# A nanobody against a predicted transcriptional regulator

The target is a predicted transcriptional regulator from the Terrabacteria group, or possibly one domain of it.

Target sequence: MKFNPAIPIYLQIMDSLEKDIVTGTLHRGERIDSVRALADKFGVNLNTMQRACSELERQGILVTQRGIGRFVTEDDAVISSLKKAMTRQIVEEFKNGMKSIGHSNSDIVKIISEALKE

Starting nanobody, numbered sequentially along the chain: QVQLQESGGGLVQAGGSLRLSCAASGNISSFYYLGWYRQAPGKERELVAGIINPRTTDYADSVKGRFTISRDNAKNTVYLQMNSLKPEDTAVYYCAVFRRSFGSSGWSYVYWGQGTQVTVSS

Backbone model:
Amino acid sequence: MKFNPAIPIYLQIMDSLEKDIVTGTLHRGERIDSVRALADKFGVNLNTMQRACSELERQGILVTQRGIGRFVTEDDAVISSLKKAMTRQIVEEFKNGMKSIGHSNSDIVKIISEALKE
Amino acid sequence: QVQLQESGGGLVQAGGSLRLSCAASGNISSFYYLGWYRQAPGKERELVAGIINPRTTDYADSVKGRFTISRDNAKNTVYLQMNSLKPEDTAVYYCAVFRRSFGSSGWSYVYWGQGTQVTVSS
């Protein structure tokens, strides 16, 4: 995975894992790899990976079962909230982009409606 | 484009307090991460505090218990309350907001303010 140097690495790891969870690449209730295995996969030091996983756990996205491992949450409300936040960001970026080249709200509706028919 | 403007910096004695403000021209509630960074002379820019949308805060170890990040979505403003200031906190403080990347790895955009100087005298 390539990292943007302007952004803390642990936040980029969190973003990658959150996308896997929202898309279902990592299923709800699925056991995730150990911190050491994930650190090797991402090419990061152990402390950085541990920080990313700990923060996802604080947010309720990952759940630790002591002596067993870390799991993707079973809580659909948590996963739905992540998806809603991502959707909102995509929509805002789309609207801003379209408005920056001069499209009105009514233009945007017409354009996206036609694009979705293709 | 989002424009960010920091204010509230200044000169303060060690042990004192300052409150930084970051006014945004756009809707801040839709960003994934809102943060304060700082850069001391001769050093790289470092994260100080962040709000991870929707409701989680994160702090650098060096500022935990002394600094508090908050936001007022109605005013499109992010705040950093800095208490028990130390000379080591002397830096230019920058507000930043981040959007997710959905077509490539990493984060899509980083918008930075122009910075506000904080100087803590001993």

All structures and binding effects here are computed estimates that only experiments could confirm.

## The CDR2 side and Arg100 of CDR3

The first mutant carried leucine in place of Ile28, phenylalanine in place of Ile52, and aspartate in place of both Ser104 and Ser108. The model suggested that these changes left affinity about where it was. In CDR2, Ile52 had rested against the target's Leu11 and Glu55, whereas phenylalanine kept only Leu11, and the binder shifted its position. The other new side chains, in CDR1 and CDR3, made no lasting contact. Keeping a hydrophobic partner for Leu11 may have been enough, and the starting design remained the parent sequence.

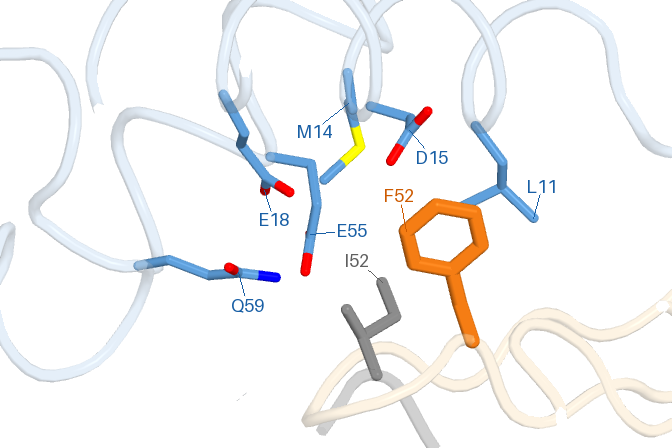
Phenylalanine in place of Ile52 near the target's Leu11, Met14 and Glu55, with the old side chain gray, the new one orange and target residues blue. Only one of the repeated predictions is pictured each time, with dashes for its possible hydrogen bonds; the discussion ignores those that don't recur across predictions.

Tyrosine in place of Asp58, together with threonine in place of Gly106, yielded a binder predicted to be looser. Asp58, in CDR2, had lain against the target's Tyr10, hydrogen-bonded to it and formed a salt bridge with Arg51. Gly106, in CDR3, had only grazed the target's Asp15 and Lys19. The mutant could not be placed reliably on the target, so its contacts were unknown. The lost charge was a plausible cause, though this pair could not separate the two changes.

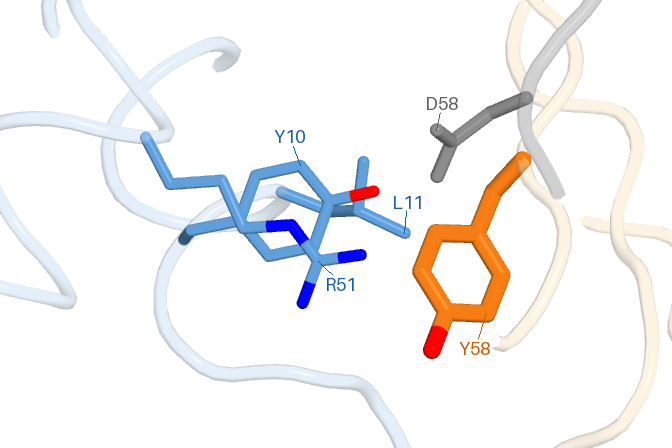
Tyrosine in place of Asp58, with the target's Tyr10, Leu11 and Arg51.

Engineered alone into the parent sequence, glutamine in place of Asp58 loosened predicted binding. Again no dependable pose emerged. Glutamine can form hydrogen bonds, but it is longer than aspartate and neutral, so it cannot make a salt bridge with the target's Arg51. Polarity alone was apparently insufficient here.

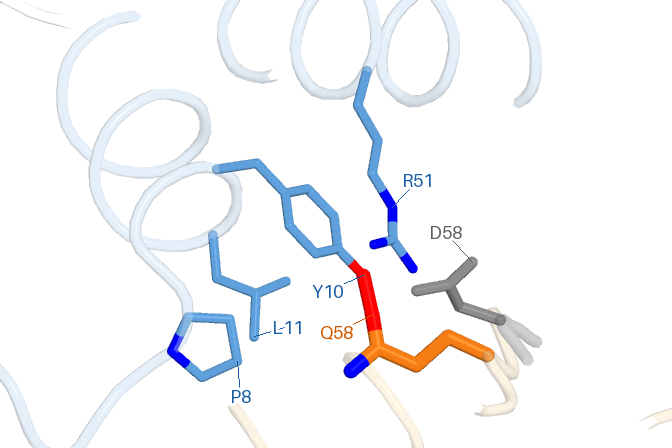
Glutamine in place of Asp58, with the target's Pro8, Tyr10 and Arg51.

With methionine in place of Arg100 and aspartate in place of Ser105, both in CDR3, modelled affinity fell. Arg100 had formed salt bridges with the target's Asp15 and Glu18, leaned on Met86 and Gln89, and made a backbone hydrogen bond to Gln89. Ser105 had no persistent partner. The mutant's placement was uncertain, but methionine offers much of arginine's length without its charge, which probably suited that acidic patch poorly.

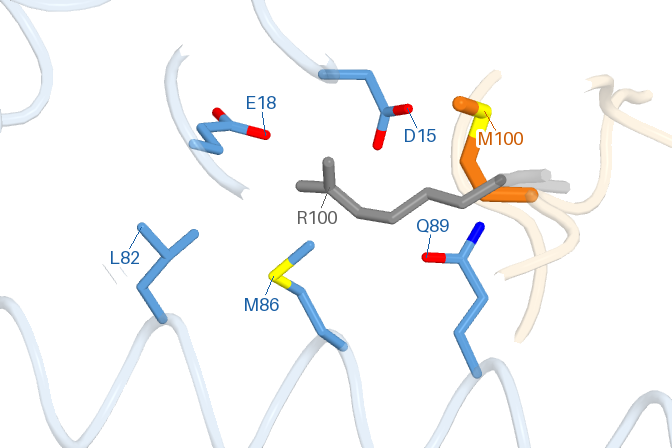
Methionine in place of Arg100, with the target's Asp15, Glu18, Met86 and Gln89.

Tyrosine in place of Asp58, this time alone, gave a binder expected to hold the target more weakly. It too lacked a trustworthy pose, so the earlier tyrosine mutant had not needed the Gly106 change to lose ground. Both replacements for Asp58 removed a short acidic side chain, suggesting that its fit to the target's Tyr10 and Arg51 mattered. The parent sequence kept Asp58.

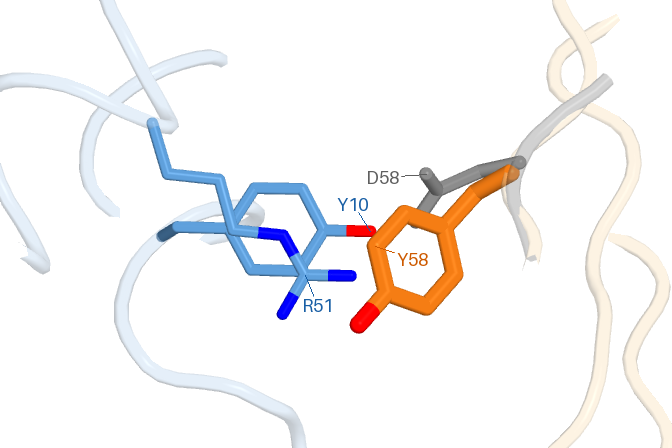
Tyrosine in place of Asp58, laid onto the earlier design's pose, with the target's Tyr10 and Arg51.

## Along the CDR3 loop

Introduced together, tyrosine in place of Thr57, methionine in place of Phe98, leucine in place of Phe102 and glutamine in place of Ser104 weakened computed binding. Phe98 had touched Ile7 in a target loop, and Phe102 had nestled among the target's Lys19, Met86, Gln89 and Ile90. Thr57, in CDR2, and Ser104 had no regular contacts. No convincing complex was found. Losing the broad surfaces of the aromatic rings may have hurt, but no single change could be blamed.

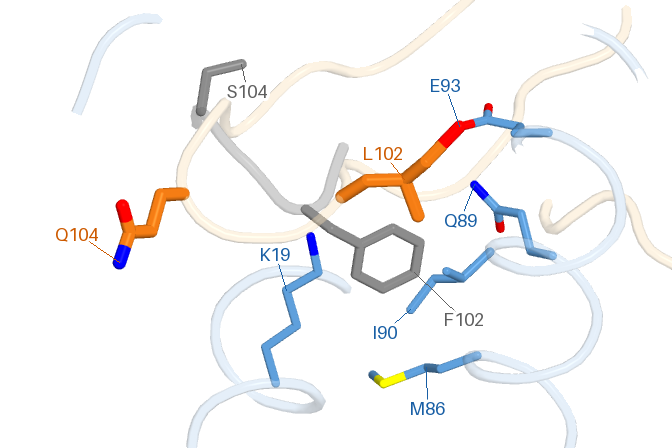
Leucine in place of Phe102 and glutamine in place of Ser104, with the target's Lys19, Met86, Gln89, Ile90 and Glu93.

The model suggested that aspartate in place of Ser105, on its own, left affinity essentially unchanged. Neither side chain engaged the target consistently. This mutant served as a useful control: since Asp105 was tolerated, the earlier loss with Met100 and Asp105 most likely came from replacing Arg100.

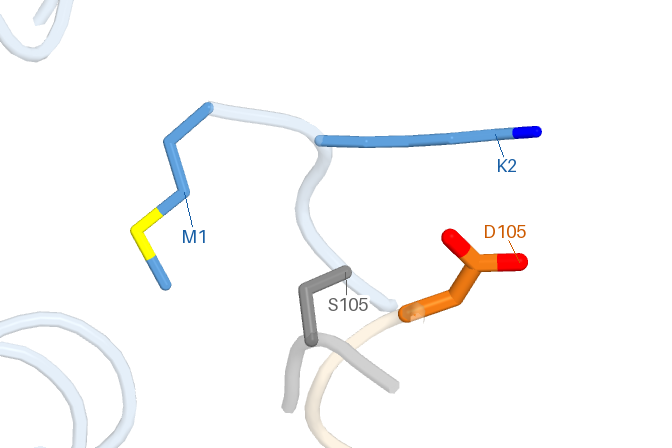
Aspartate in place of Ser105, with the target's Met1 and Lys2.

Glutamine in place of Ser105 yielded a binder predicted to be about equivalent to the parent sequence. The longer side chain also found no stable partner, so this position seemed indifferent to the polar residues tried. Neither Ser105 change was carried forward.

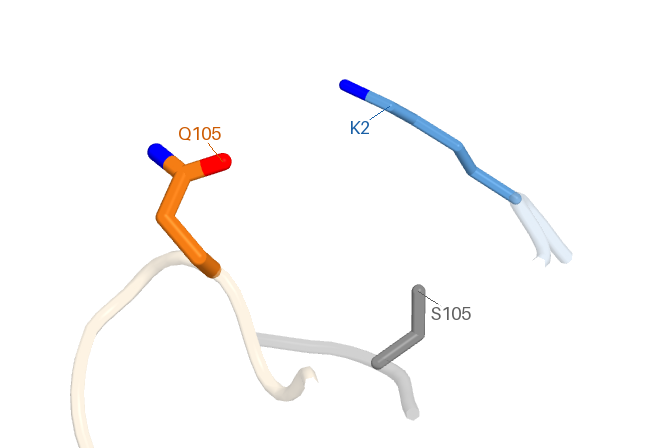
Glutamine in place of Ser105 near the target's Lys2, with the old binder laid onto the new pose.

## Position 52 in CDR2

Engineered into the parent sequence, leucine in place of Ile52 tightened predicted binding. Leucine kept the contact with Leu11, on a target helix, and gave up the one with Glu55. The contacts alone did not explain the gain, although leucine branches farther from the backbone and may have fitted more comfortably. This mutant became the parent sequence.

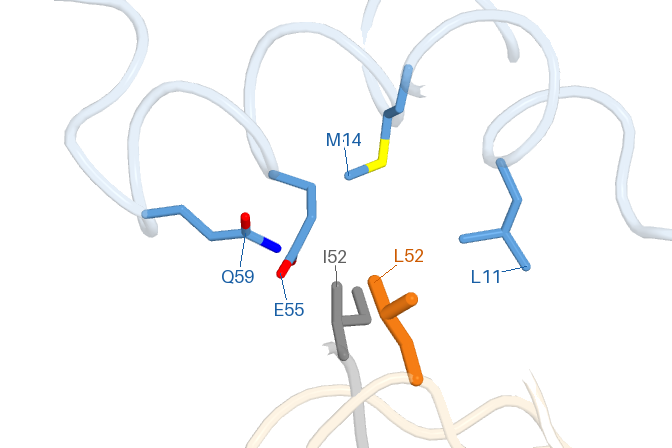
Leucine in place of Ile52, with the target's Leu11, Met14 and Glu55.

With asparagine in place of Leu52, modelled affinity dropped sharply. Where leucine had met the target's Leu11, the mutant gave no reliable pose. Asparagine resembles leucine in shape, but its amide needs hydrogen-bond partners that a hydrocarbon side chain cannot supply. The results with isoleucine, phenylalanine and leucine also fitted a preference for a nonpolar residue, and Leu52 stayed.

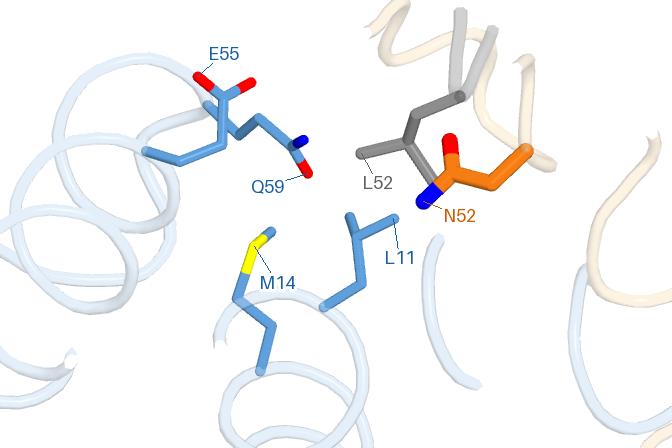
Asparagine in place of Leu52, with the target's Leu11, Met14, Glu55 and Gln59.

## The aromatic side chains of CDR1 and CDR3

Tyrosine in place of Phe102 produced a looser binder in the prediction. The ring still lay against the target's Met86, Gln89 and Ile90 but no longer reached Lys19. Elsewhere, the binder's Thr56 parted from the target's Glu55, and its Arg99 stopped resting on Glu93. New contacts from Ser101 to the target's Glu93 and from Val110 to its Ile7 did not compensate. The added hydroxyl may have been awkward in this partly hydrophobic site, and Phe102 was retained.

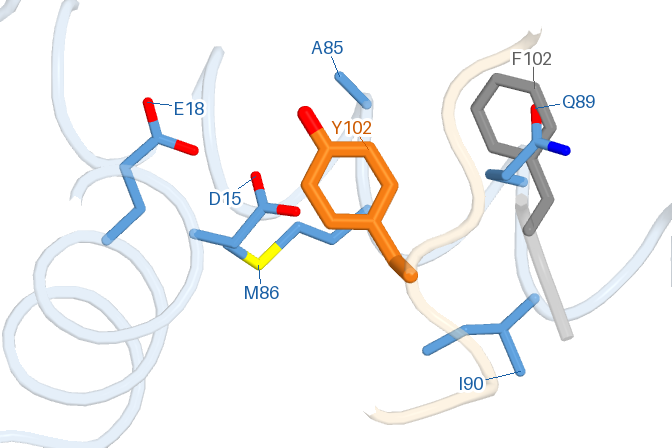
Tyrosine in place of Phe102 near the target's Met86, Gln89 and Ile90, with the old binder laid onto the new pose.

Combining serine in place of Tyr33 with tyrosine in place of Phe102 greatly loosened computed binding. Tyr33, in CDR1, had covered the target's Pro8 and Leu11, and the mutant could not be positioned with any certainty. Because Tyr102 alone had cost less, the extra loss pointed to Ser33, which was probably too small and polar to cover that surface.

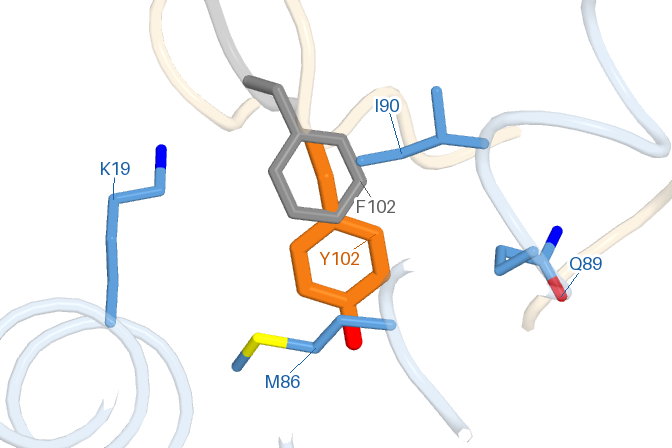
Tyrosine in place of Phe102, with the target's Lys19, Met86, Gln89 and Ile90.

The model suggested that threonine in place of Ser30, phenylalanine in place of Tyr33, leucine in place of Gly103 and serine in place of Val110 together raised affinity. In CDR1, Phe33 kept the target's Pro8 and Leu11 and added Ile7, while Thr30 kept Glu92 and added Arg88. In CDR3, Leu103 only brushed the target's Glu93, and Ser110 lost valine's faint contact with Asn4. The binder's Arg99 also traded its packing against the target's Glu93 for a salt bridge with Glu92. A ring without a hydroxyl plausibly suited the nonpolar patch, but the credit belonged to the whole set, which entered the parent sequence.

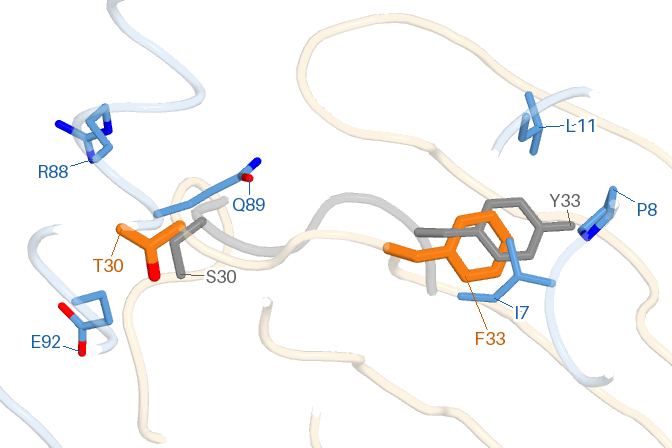
Phenylalanine in place of Tyr33 and threonine in place of Ser30, with the target's Ile7, Pro8, Leu11, Arg88 and Glu92.

Arginine in place of Tyr32, together with serine in place of Tyr109, yielded a binder predicted to be tighter. Tyr32, in CDR1, had leaned on the target's Ile7 and Asp15, whereas arginine formed salt bridges with Asp15 and Glu18. These acids lie about one helical turn apart, so one long, positive side chain can reach both. Position 109, in CDR3, had no firm contact before or after. The new charge pairing was the likelier cause, although it was not tested alone, and both changes joined the parent sequence.

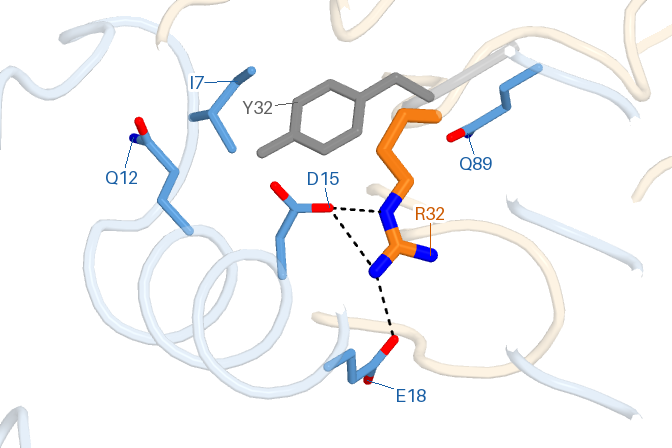
Arginine in place of Tyr32, with the target's Ile7, Asp15 and Glu18.

Engineered into this parent sequence, isoleucine in place of Phe98 and leucine in place of Phe102 weakened predicted binding severely. Ile98 kept the target's Ile7 but lost Ala6. Leu102 still touched the target's Met86 and Ile90 and added Gln89, but lost a backbone hydrogen bond to Glu93. The binder shifted, and despite some new contacts, its Phe33 left the target's Ile7 and its framework Leu47 left Pro8. The two rings may have helped seat the whole interface, and both were kept.

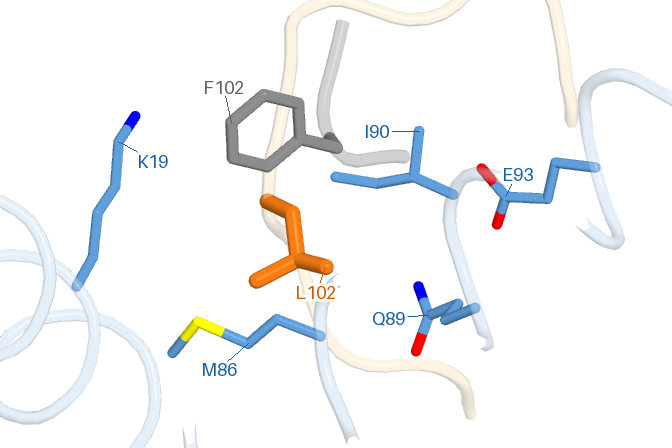
Leucine in place of Phe102, with the target's Met86, Gln89, Ile90 and Glu93.

## The CDR1 loop

With asparagine in place of Thr30 and serine in place of Arg32, modelled affinity was far lower. Asn30 stayed against the target's Glu92 and added a hydrogen bond to it. Ser32 hydrogen-bonded to the target's Gln89, but the salt bridges with Asp15 and Glu18 were gone. Neutral hydrogen bonds apparently could not replace that charge pairing, though Asn30 may have shared the blame. Neither change was kept.

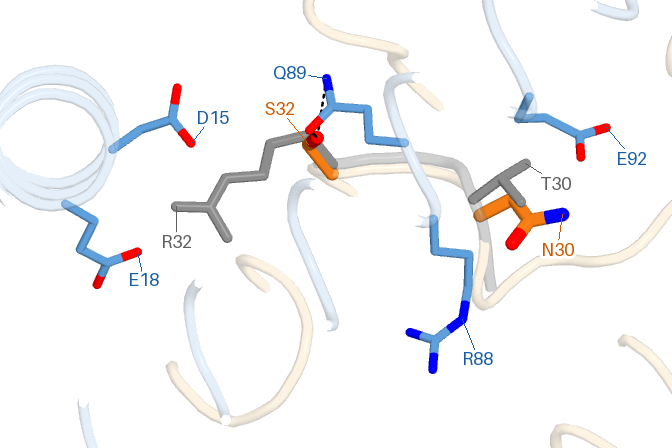
Asparagine in place of Thr30 and serine in place of Arg32, with the target's Asp15, Glu18, Gln89 and Glu92.

Leucine in place of Ile28 yielded a binder predicted to be much looser. Neither residue made lasting contact with the target, yet the binder's Phe33 lost the target's Ile7, and its Thr56 lost Leu11 and Gln59 while gaining a hydrogen bond to Glu55. The contacts did not readily explain so large a drop. Leu28 had been tolerated alongside other changes in the first mutant, so its effect may have depended on the surrounding sequence.

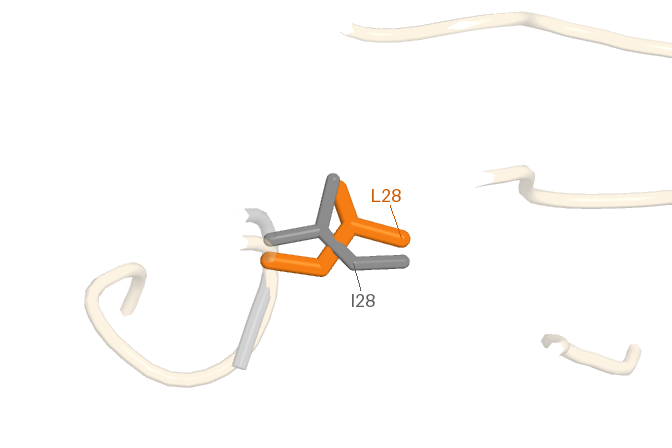
Leucine in place of Ile28, with the old binder laid onto the new pose and no target residue close enough to be drawn.

## The complete interface

The best design was the parent sequence carrying Thr30, Arg32, Phe33, Leu52, Leu103, Ser109 and Ser110. It was predicted to bind far better than the starting nanobody, with a confidently modelled interface.

Final sequence: QVQLQESGGGLVQAGGSLRLSCAASGNISTFRFLGWYRQAPGKERELVAGILNPRTTDYADSVKGRFTISRDNAKNTVYLQMNSLKPEDTAVYYCAVFRRSFLSSGWSSSYWGQGTQVTVSS

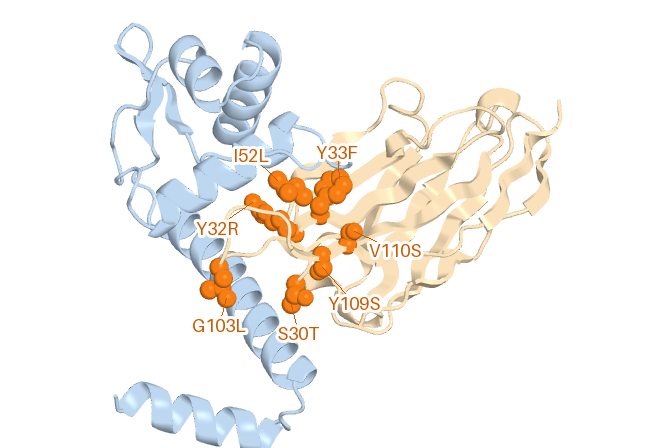
The whole final complex, with the target pale blue, the binder pale orange and the side chains that differ from the start shown as orange spheres.

The predictions favored nonpolar cover for the target's Ala6, Ile7, Pro8 and Leu11. The binder supplied it with Phe33, Leu52 and Phe98, joined by Trp107 and the framework's Tyr37 and Leu47. At the target's Met86 and Ile90, they favored phenylalanine at binder position 102.

Around these patches, they favored complementary charges: the binder's Asp58 facing the target's Tyr10 and Arg51, its Arg32 facing Asp15 and Glu18, and its Arg100 also pairing with Asp15. Binder position 105 tolerated different polar residues without benefit.

The predictions argued against neutral replacements for those charged binder residues, small polar side chains at 33 or 52, tyrosine at 102, and exchanging both CDR3 phenylalanines for aliphatic residues. They also favored keeping Ile28 in the final design, even though it made no steady contact with the target.